The target is thioredoxin from Bacillales: MKELQENELESIKDDVYLLYLYTPFCGTCQLAAKMLSVAEEMLPGVAFYKNNVNYSPVFAKAFQIESVPCFLLFKDGKLVEKGYAFRSVSYLYELIKQKTSETSSM

The starting binder is an antibody Fv: VH: QVQLVQSGAEVKKPGASVKVSCKAFGYTFTDYNIHWVRQAPGQGLEWVGWIDPQTGITNYAQKFQGRVTMTRDTSISTAYMELSRLRSDDTAVYYCARFVLITSALDIWGQGTMVTVSS VL: DIQMTQSPSSVSASVGDRVTIACRASESIRTALNWYQQRPGKAPQLLIYNASTLHSGVPSRFSGSGSGTDFTLTINSLQPEDFATYYCQQVSGDTMTFGGGTKLEIK

A model of the two together, with the target as the first chain:
Amino acid sequence: MKELQENELESIKDDVYLLYLYTPFCGTCQLAAKMLSVAEEMLPGVAFYKNNVNYSPVFAKAFQIESVPCFLLFKDGKLVEKGYAFRSVSYLYELIKQKTSETSSM
Amino acid sequence: QVQLVQSGAEVKKPGASVKVSCKAFGYTFTDYNIHWVRQAPGQGLEWVGWIDPQTGITNYAQKFQGRVTMTRDTSISTAYMELSRLRSDDTAVYYCARFVLITSALDIWGQGTMVTVSS
Amino acid sequence: DIQMTQSPSSVSASVGDRVTIACRASESIRTALNWYQQRPGKAPQLLIYNASTLHSGVPSRFSGSGSGTDFTLTINSLQPEDFATYYCQQVSGDTMTFGGGTKLEIK
Repeated sequence: MKELQENELESIKDDVYLLYLYTPFCGTCQLAAKMLSVAEEMLPGVAFYKNNVNYSPVFAKAFQIESVPCFLLFKDGKLVEKGYAFRSVSYLYELIKQKTSETSSM
Repeated sequence: QVQLVQSGAEVKKPGASVKVSCKAFGYTFTDYNIHWVRQAPGQGLEWVGWIDPQTGITNYAQKFQGRVTMTRDTSISTAYMELSRLRSDDTAVYYCARFVLITSALDIWGQGTMVTVSS
Repeated sequence: DIQMTQSPSSVSASVGDRVTIACRASESIRTALNWYQQRPGKAPQLLIYNASTLHSGVPSRFSGSGSGTDFTLTINSLQPEDFATYYCQQVSGDTMTFGGGTKLEIK
């Protein structure tokens, strides 16, 4: 996953992307990162980015990020899922496929 | 009513080990990291490391790598720090502190445990 | 490791005074800086996180400012309970480092 800085987070051009929010002081983040790394390989049509939320307090406040690890899933420039539960690789794979195959009419 | 309560003071000889406990009250123990910070008499604060109680994952300051072990028992909401091969310059108050991941701050501190290493 | 330098190491002041304490990082830590207060014989207590955000219950006479490498804690209208030692802390990267402390003493 490519690391992005705070000033890059709102200028992402990909049609479908996942933004993974973490801190280096987070043990559950280490497990979540491993799951997302596998999911990234299984989903070549989805761009995966990561951001250290210690460097992104304005973004975290704007998106009401309450904890880490956290993922934000975007389709066509719109947030379609915000999640704090990573569960398993198969869960993440199915969720991403479901949310990115749905109409973003919400 | 959120608090961390540490084990009592210890006196050790050089070469011994010490294990300090830190029991959490009033919050969900596994939702927050526990950091350990020490303070030698008349000196500043020194970070030792952290443990994530949910996973058991740890990270230690380089100075302590190989001498410190951090563990936890989630059934009793208790974190532990064990420091081995003690020397006189390990004499310090050892604090545990709760770490809030999203703010990256130590918001609740234990009362401290004095560890004295003397021959 | 990122080194944190606090200045002054000590300061004498009177109740009602305004005091400023500086903290400098050896490299940019953006706003990943916290301030703690330690009263004599007590554990440290969180005052400020993210350089300028007051922790819950901290009086408004405390304020933090700065970004990058240079940070300031300001105490307006000192009260008797403010005579303590103050520590900055960087939380950038995967380690954390405390400054050497500033002891604030009653004149």

The site takes in the target's loop from T23 to C26, the helix that follows with G27, T28, Q30 and L31, a helical patch around N54, Y55 and P57, and the loop from I65 to V68. Binder residues are marked VH or VL, and numbering is sequential along each chain. In the starting design, VH CDR-H2 lies along the G27 helix, VH CDR-H3 reaches the I65 loop, the VL loops cover the Y55 patch, and both chains meet at target F25. All structures and binding outcomes here are computed predictions, not measurements. Each variant is made from the working design, the best so far, and compared with it.

VH I57N changes a CDR-H2 isoleucine that rests against target G27, Q30 and L31. Versus the working design, this variant is predicted to be a much weaker binder. It has no reliable pose from which to read contacts. Asparagine is similar in size but polar, so it probably makes a poor cover for the nonpolar surface around target L31.

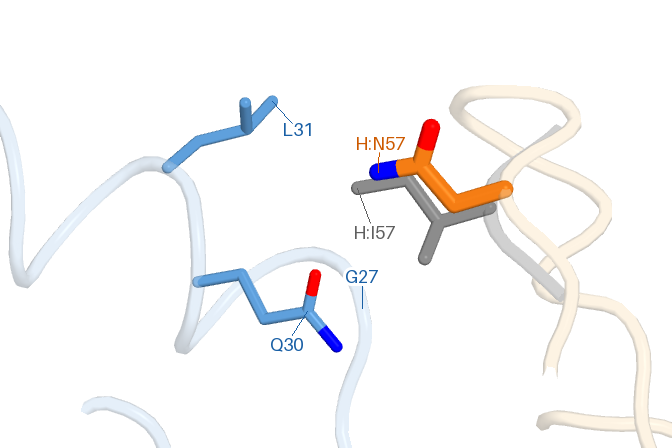
VH I57N laid onto the earlier design's pose, with the old side chain gray, the new one orange, and target G27, Q30 and L31 blue. The close-ups each come from a single predicted structure, whose polar contacts are dashed; the text counts only contacts that most of the models share.

VL G93T adds a branched side chain to a CDR-L3 glycine whose backbone hydrogen bonds to target Y55. The change sharply decreases predicted affinity, and the complex cannot be modelled with confidence. Threonine may crowd the interface or resist a backbone shape that glycine adopts easily.

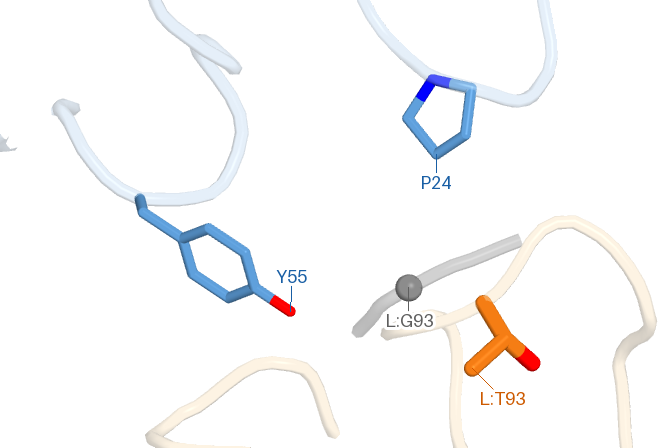
VL G93T, shown with target P24 and Y55.

VH S104R replaces a CDR-H3 serine that hydrogen bonds to target N54. For this variant, computed association is disfavored relative to the working design. Its placement on the target is uncertain, but a long, charged arginine is unlikely to reproduce the close hydrogen bond of a small hydroxyl.

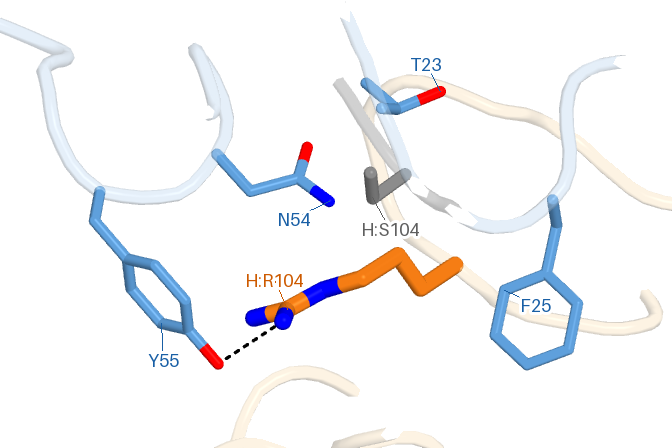
VH S104R beside target T23, F25, N54 and Y55.

VH D52W alters a CDR-H2 aspartate that sits against target G27 and hydrogen bonds to the backbone of G27 and T28. The variant is expected to engage the target far less strongly than the working design does, and no dependable pose emerges. Backbone NH groups at the start of a helix are good partners for a carboxylate, and tryptophan probably forfeits that pairing while adding bulk.

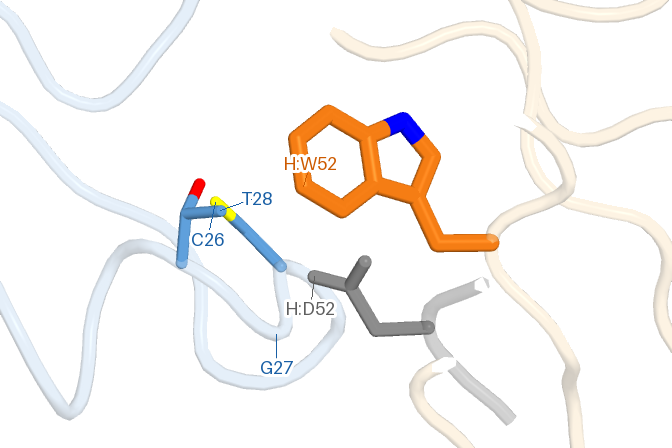
VH D52W, shown with target C26, G27 and T28.

VL G93A adds only a methyl group to the glycine whose backbone bonds to target Y55. This variant is predicted to be a weaker binder than the working design, and its contacts cannot be assigned reliably. The penalty is milder than with threonine, which fits either a cramped space or a turn that prefers glycine.

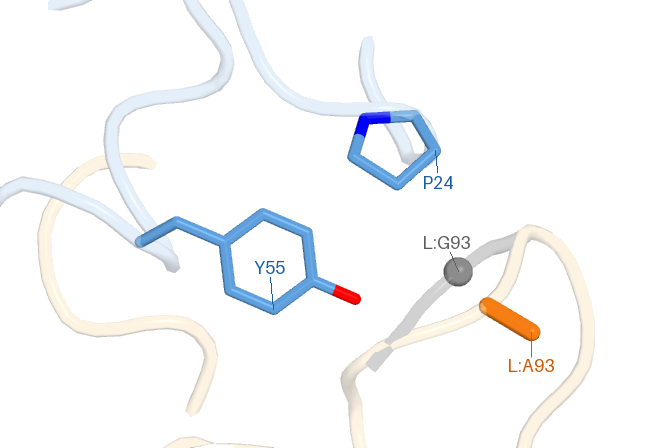
VL G93A beside target P24 and Y55.

VH F99D puts a short acidic side chain in place of a CDR-H3 phenylalanine that leans on target F25. Introducing it increases predicted affinity, and the variant becomes the working design. The aspartate only grazes target F25, but VH H35 and VH S104 now meet that ring, and VH W50 reaches target C26. VH L101 loses target C26 and V68, and VL V91 loses target F25. Removing a bulky ring may let the target loop settle better among its other neighbors, although nothing here separates the effect of size from that of charge.

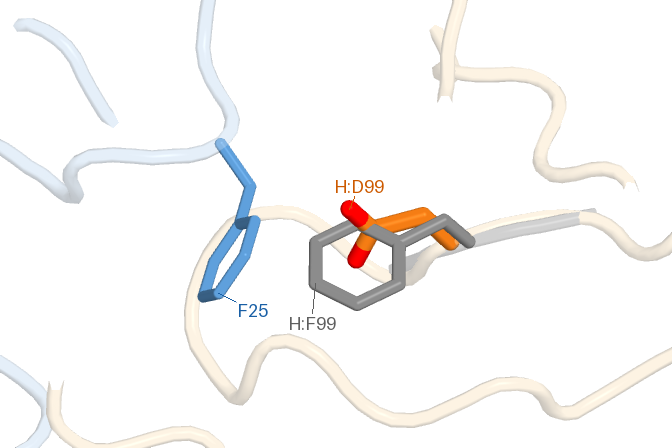
VH F99D, shown with target F25.

VH D52L swaps the aspartate bonded to the backbone of target G27 and T28 for a nonpolar residue of similar shape. Modelled association is strongly disfavored relative to the working design, with no trustworthy pose. Leucine is much smaller than tryptophan, so the loss of polar bonding explains the two results better than bulk alone.

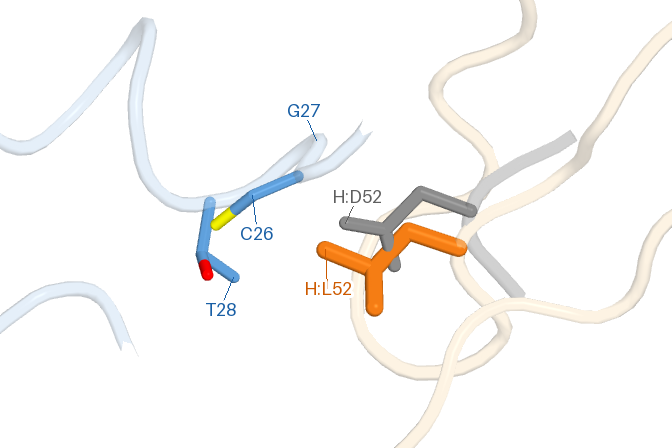
VH D52L beside target C26, G27 and T28.

VH T55N changes a CDR-H2 threonine that touches target T28 and L31. The variant is predicted to engage the target more strongly, and the change is carried forward with VH F99D. Asparagine keeps the contact with target L31 and hydrogen bonds to target T28. VH D52 gains a further bond to T28, and VH Q54 trades its packing against that residue for a hydrogen bond. This polar network around the target threonine is the likely source of the gain.

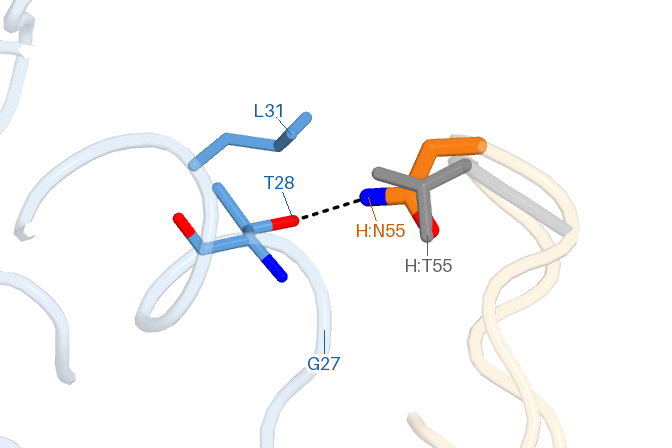
VH T55N, shown with target G27, T28 and L31.

VL S28P replaces a CDR-L1 serine that has no lasting contact with the target. The variant is predicted to bind about as well as the working design, which stays as it is. Proline makes no stable contact either, so the position seems to lie outside the interface.

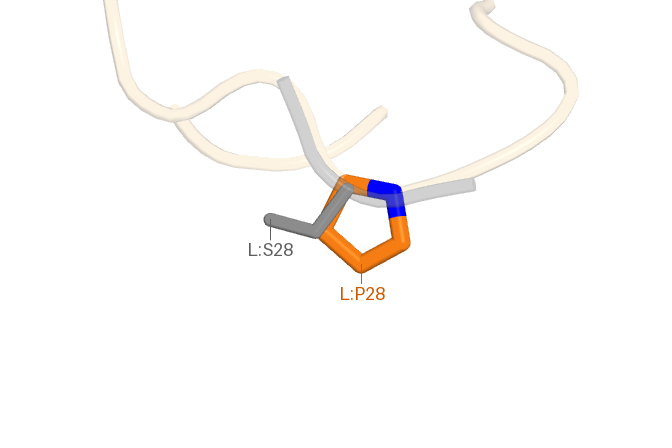
VL S28P, with no target residue near enough to draw.

VH N55G removes the side chain that hydrogen bonds to target T28 and touches target L31. The change greatly decreases computed affinity. Glycine has no consistent hold on the target, the bonds that VH D52 and VH Q54 gained to target T28 disappear, and VH W50 loses target C26. The asparagine appears to organize its neighbors as well as make its own contacts.

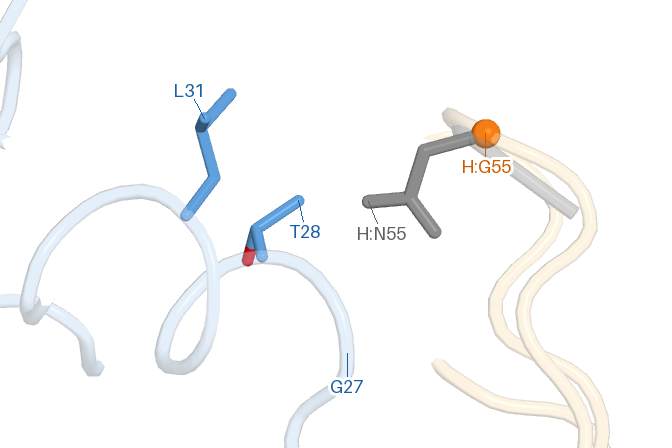
VH N55G beside target G27, T28 and L31.

VL N50M changes a CDR-L2 asparagine that lies against target P57. For this variant, predicted association is disfavored relative to the working design. Methionine touches the same proline, so the contacts do not explain the loss.

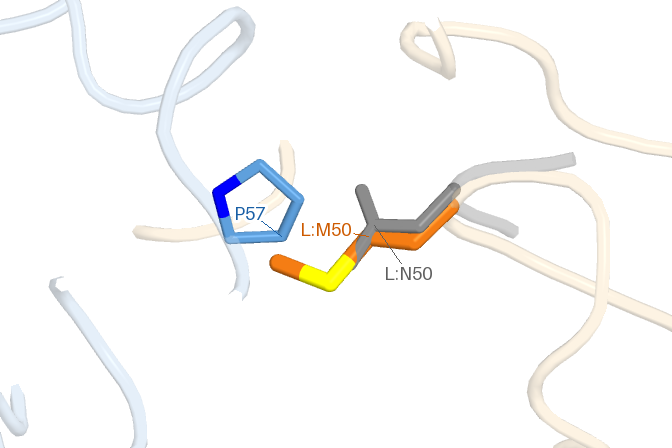
VL N50M, shown with target P57.

VH N33S shortens a CDR-H1 residue that hydrogen bonds to the backbone of target F25. The variant is expected to engage the target more strongly, and the change joins VH F99D/T55N in the working design. Serine keeps the bond. The backbone of VH L101 now bonds to target T23, that leucine regains target C26, and VH N55 meets target G27, while VH Q54 loses its bond to target T28. Making the same bond with a shorter side chain may let the target loop sit closer.

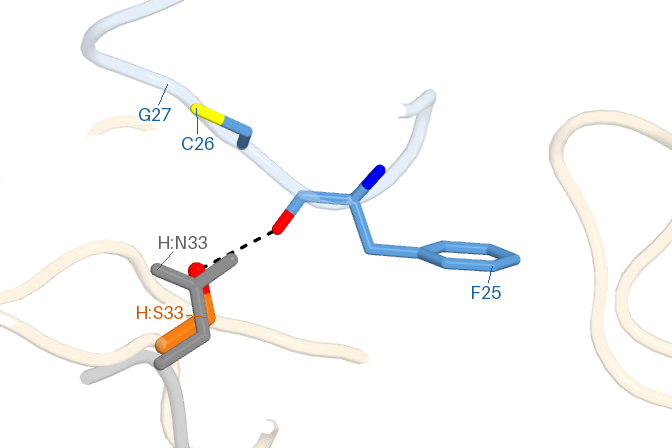
VH N33S beside target F25, C26 and G27.

VH I57S puts a small polar residue in place of the isoleucine, which now covers target G27 and L31. Versus the working design, this variant is predicted to be much the weaker binder. Serine only brushes target G27 and Q30. VH N55 gives up target T28 and L31 for a bond to the G27 backbone, VH D52 loses a bond to T28, and VH Q54 comes to rest against T28. Together with VH I57N, this suggests that nonpolar bulk here keeps CDR-H2 aligned on the helix.

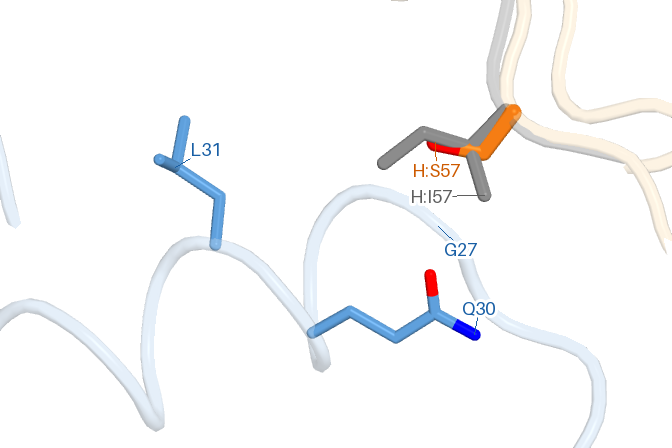
VH I57S, shown with target G27, Q30 and L31.

VH W50Q replaces the CDR-H2 tryptophan that spans target F25, C26 and G27. Introducing it lowers predicted affinity by a wide margin. Glutamine reaches only target F25, which VH W47 now touches too. That extra contact apparently cannot replace a broad, flat ring laid across the junction of loop and helix.

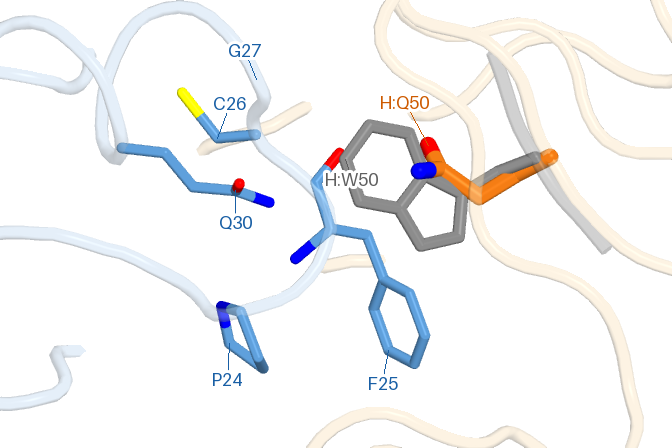
VH W50Q beside target P24, F25, C26, G27 and Q30.

VL V91I enlarges a CDR-L3 valine that is back in contact with target F25 and bonds through its backbone to target N54. Computed association is about on par with the working design, and valine stays. Isoleucine keeps both interactions and also rests against target N54. There seems to be room for the extra carbon, but little reward for it.

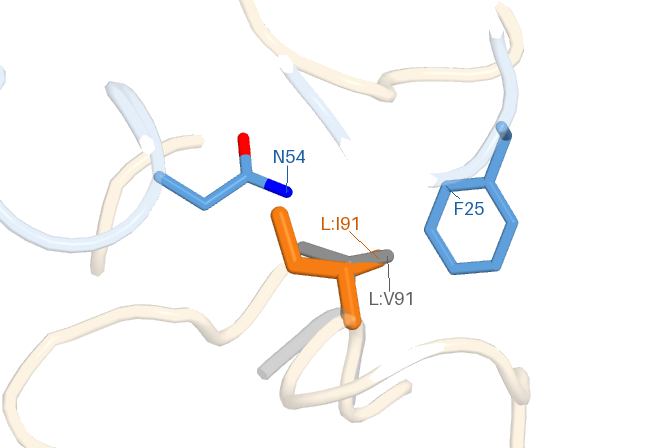
VL V91I, shown with target F25 and N54.

VH D52N substitutes a neutral amide for the carboxylate that bonds to target T28 and to the backbone of G27 and T28. The variant is predicted to engage the target far less strongly than the working design does, and its pose is unresolved. Asparagine nearly matches aspartate in shape, but it lacks the charge and turns an acceptor oxygen into a donor NH2. With the tryptophan and leucine results, this points to a need for the carboxylate itself.

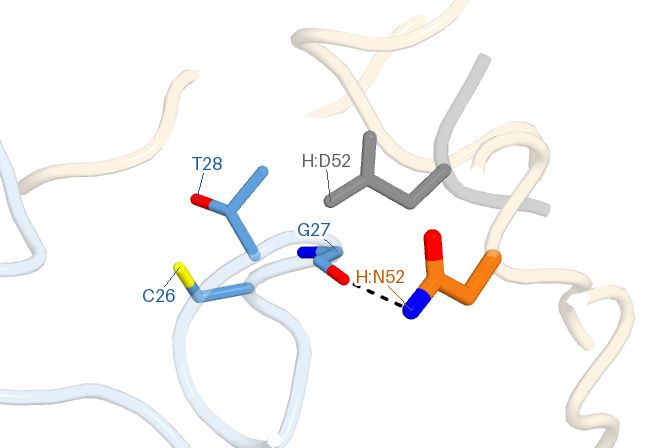
VH D52N beside target C26, G27 and T28.

VL T31P changes a CDR-L1 threonine that just skims target P57. The variant is predicted to be about as good a binder as the working design and is not carried forward. Proline lies against target Y55 and P57, but VL R30 loses its bond to target Q5 and its contact with target Y55. The gains and losses plausibly cancel.

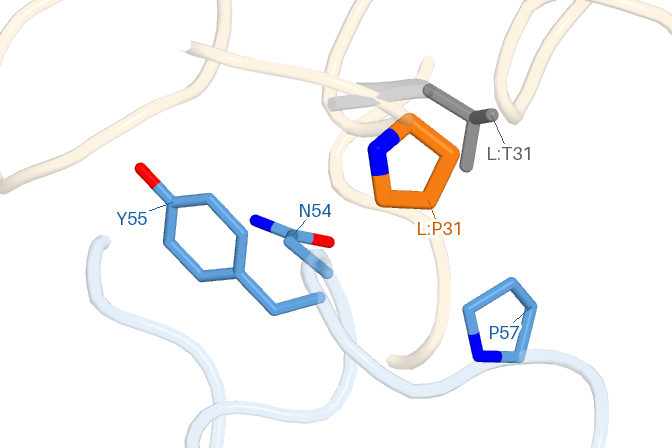
VL T31P, shown with target N54, Y55 and P57.

The best design overall carries VH N33S/T55N/F99D with VL unchanged, and is predicted to bind far better than the starting design: VH: QVQLVQSGAEVKKPGASVKVSCKAFGYTFTDYSIHWVRQAPGQGLEWVGWIDPQNGITNYAQKFQGRVTMTRDTSISTAYMELSRLRSDDTAVYYCARDVLITSALDIWGQGTMVTVSS VL: DIQMTQSPSSVSASVGDRVTIACRASESIRTALNWYQQRPGKAPQLLIYNASTLHSGVPSRFSGSGSGTDFTLTINSLQPEDFATYYCQQVSGDTMTFGGGTKLEIK

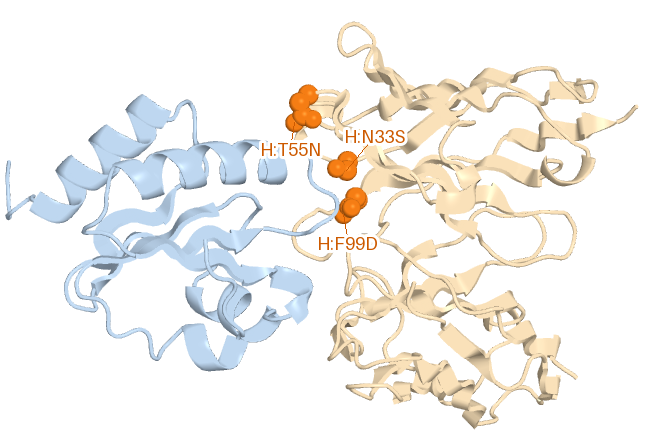
The final complex, with the target pale blue, the binder pale orange, and the side chains of VH N33S/T55N/F99D as orange spheres.

The predictions favor a binder that matches the start of the target's G27 helix closely. That means a carboxylate at VH 52 for the helix backbone, asparagine at VH 55 for target T28, a nonpolar side chain such as isoleucine at VH 57 over target L31, and tryptophan at VH 50 across target F25 to G27. Around target F25 they favor compact residues, with serine at VH 33 and aspartate over phenylalanine at VH 99, while VH H35, VL V91 and VL M96 help enclose the ring.

At the target's N54 to P57 patch, the predictions favor keeping serine at VH 104, glycine at VL 93 and asparagine at VL 50. VH L101, VH I102, VL R30 and VL S92 also carry the modelled interface, though no variant tests them directly, and the changes tried at VL 28, 31 and 91 make little predicted difference. The changes to avoid most are losing the charge at VH 52, stripping the side chain from VH 55, making VH 57 polar, removing the ring at VH 50, and adding bulk at VL 93.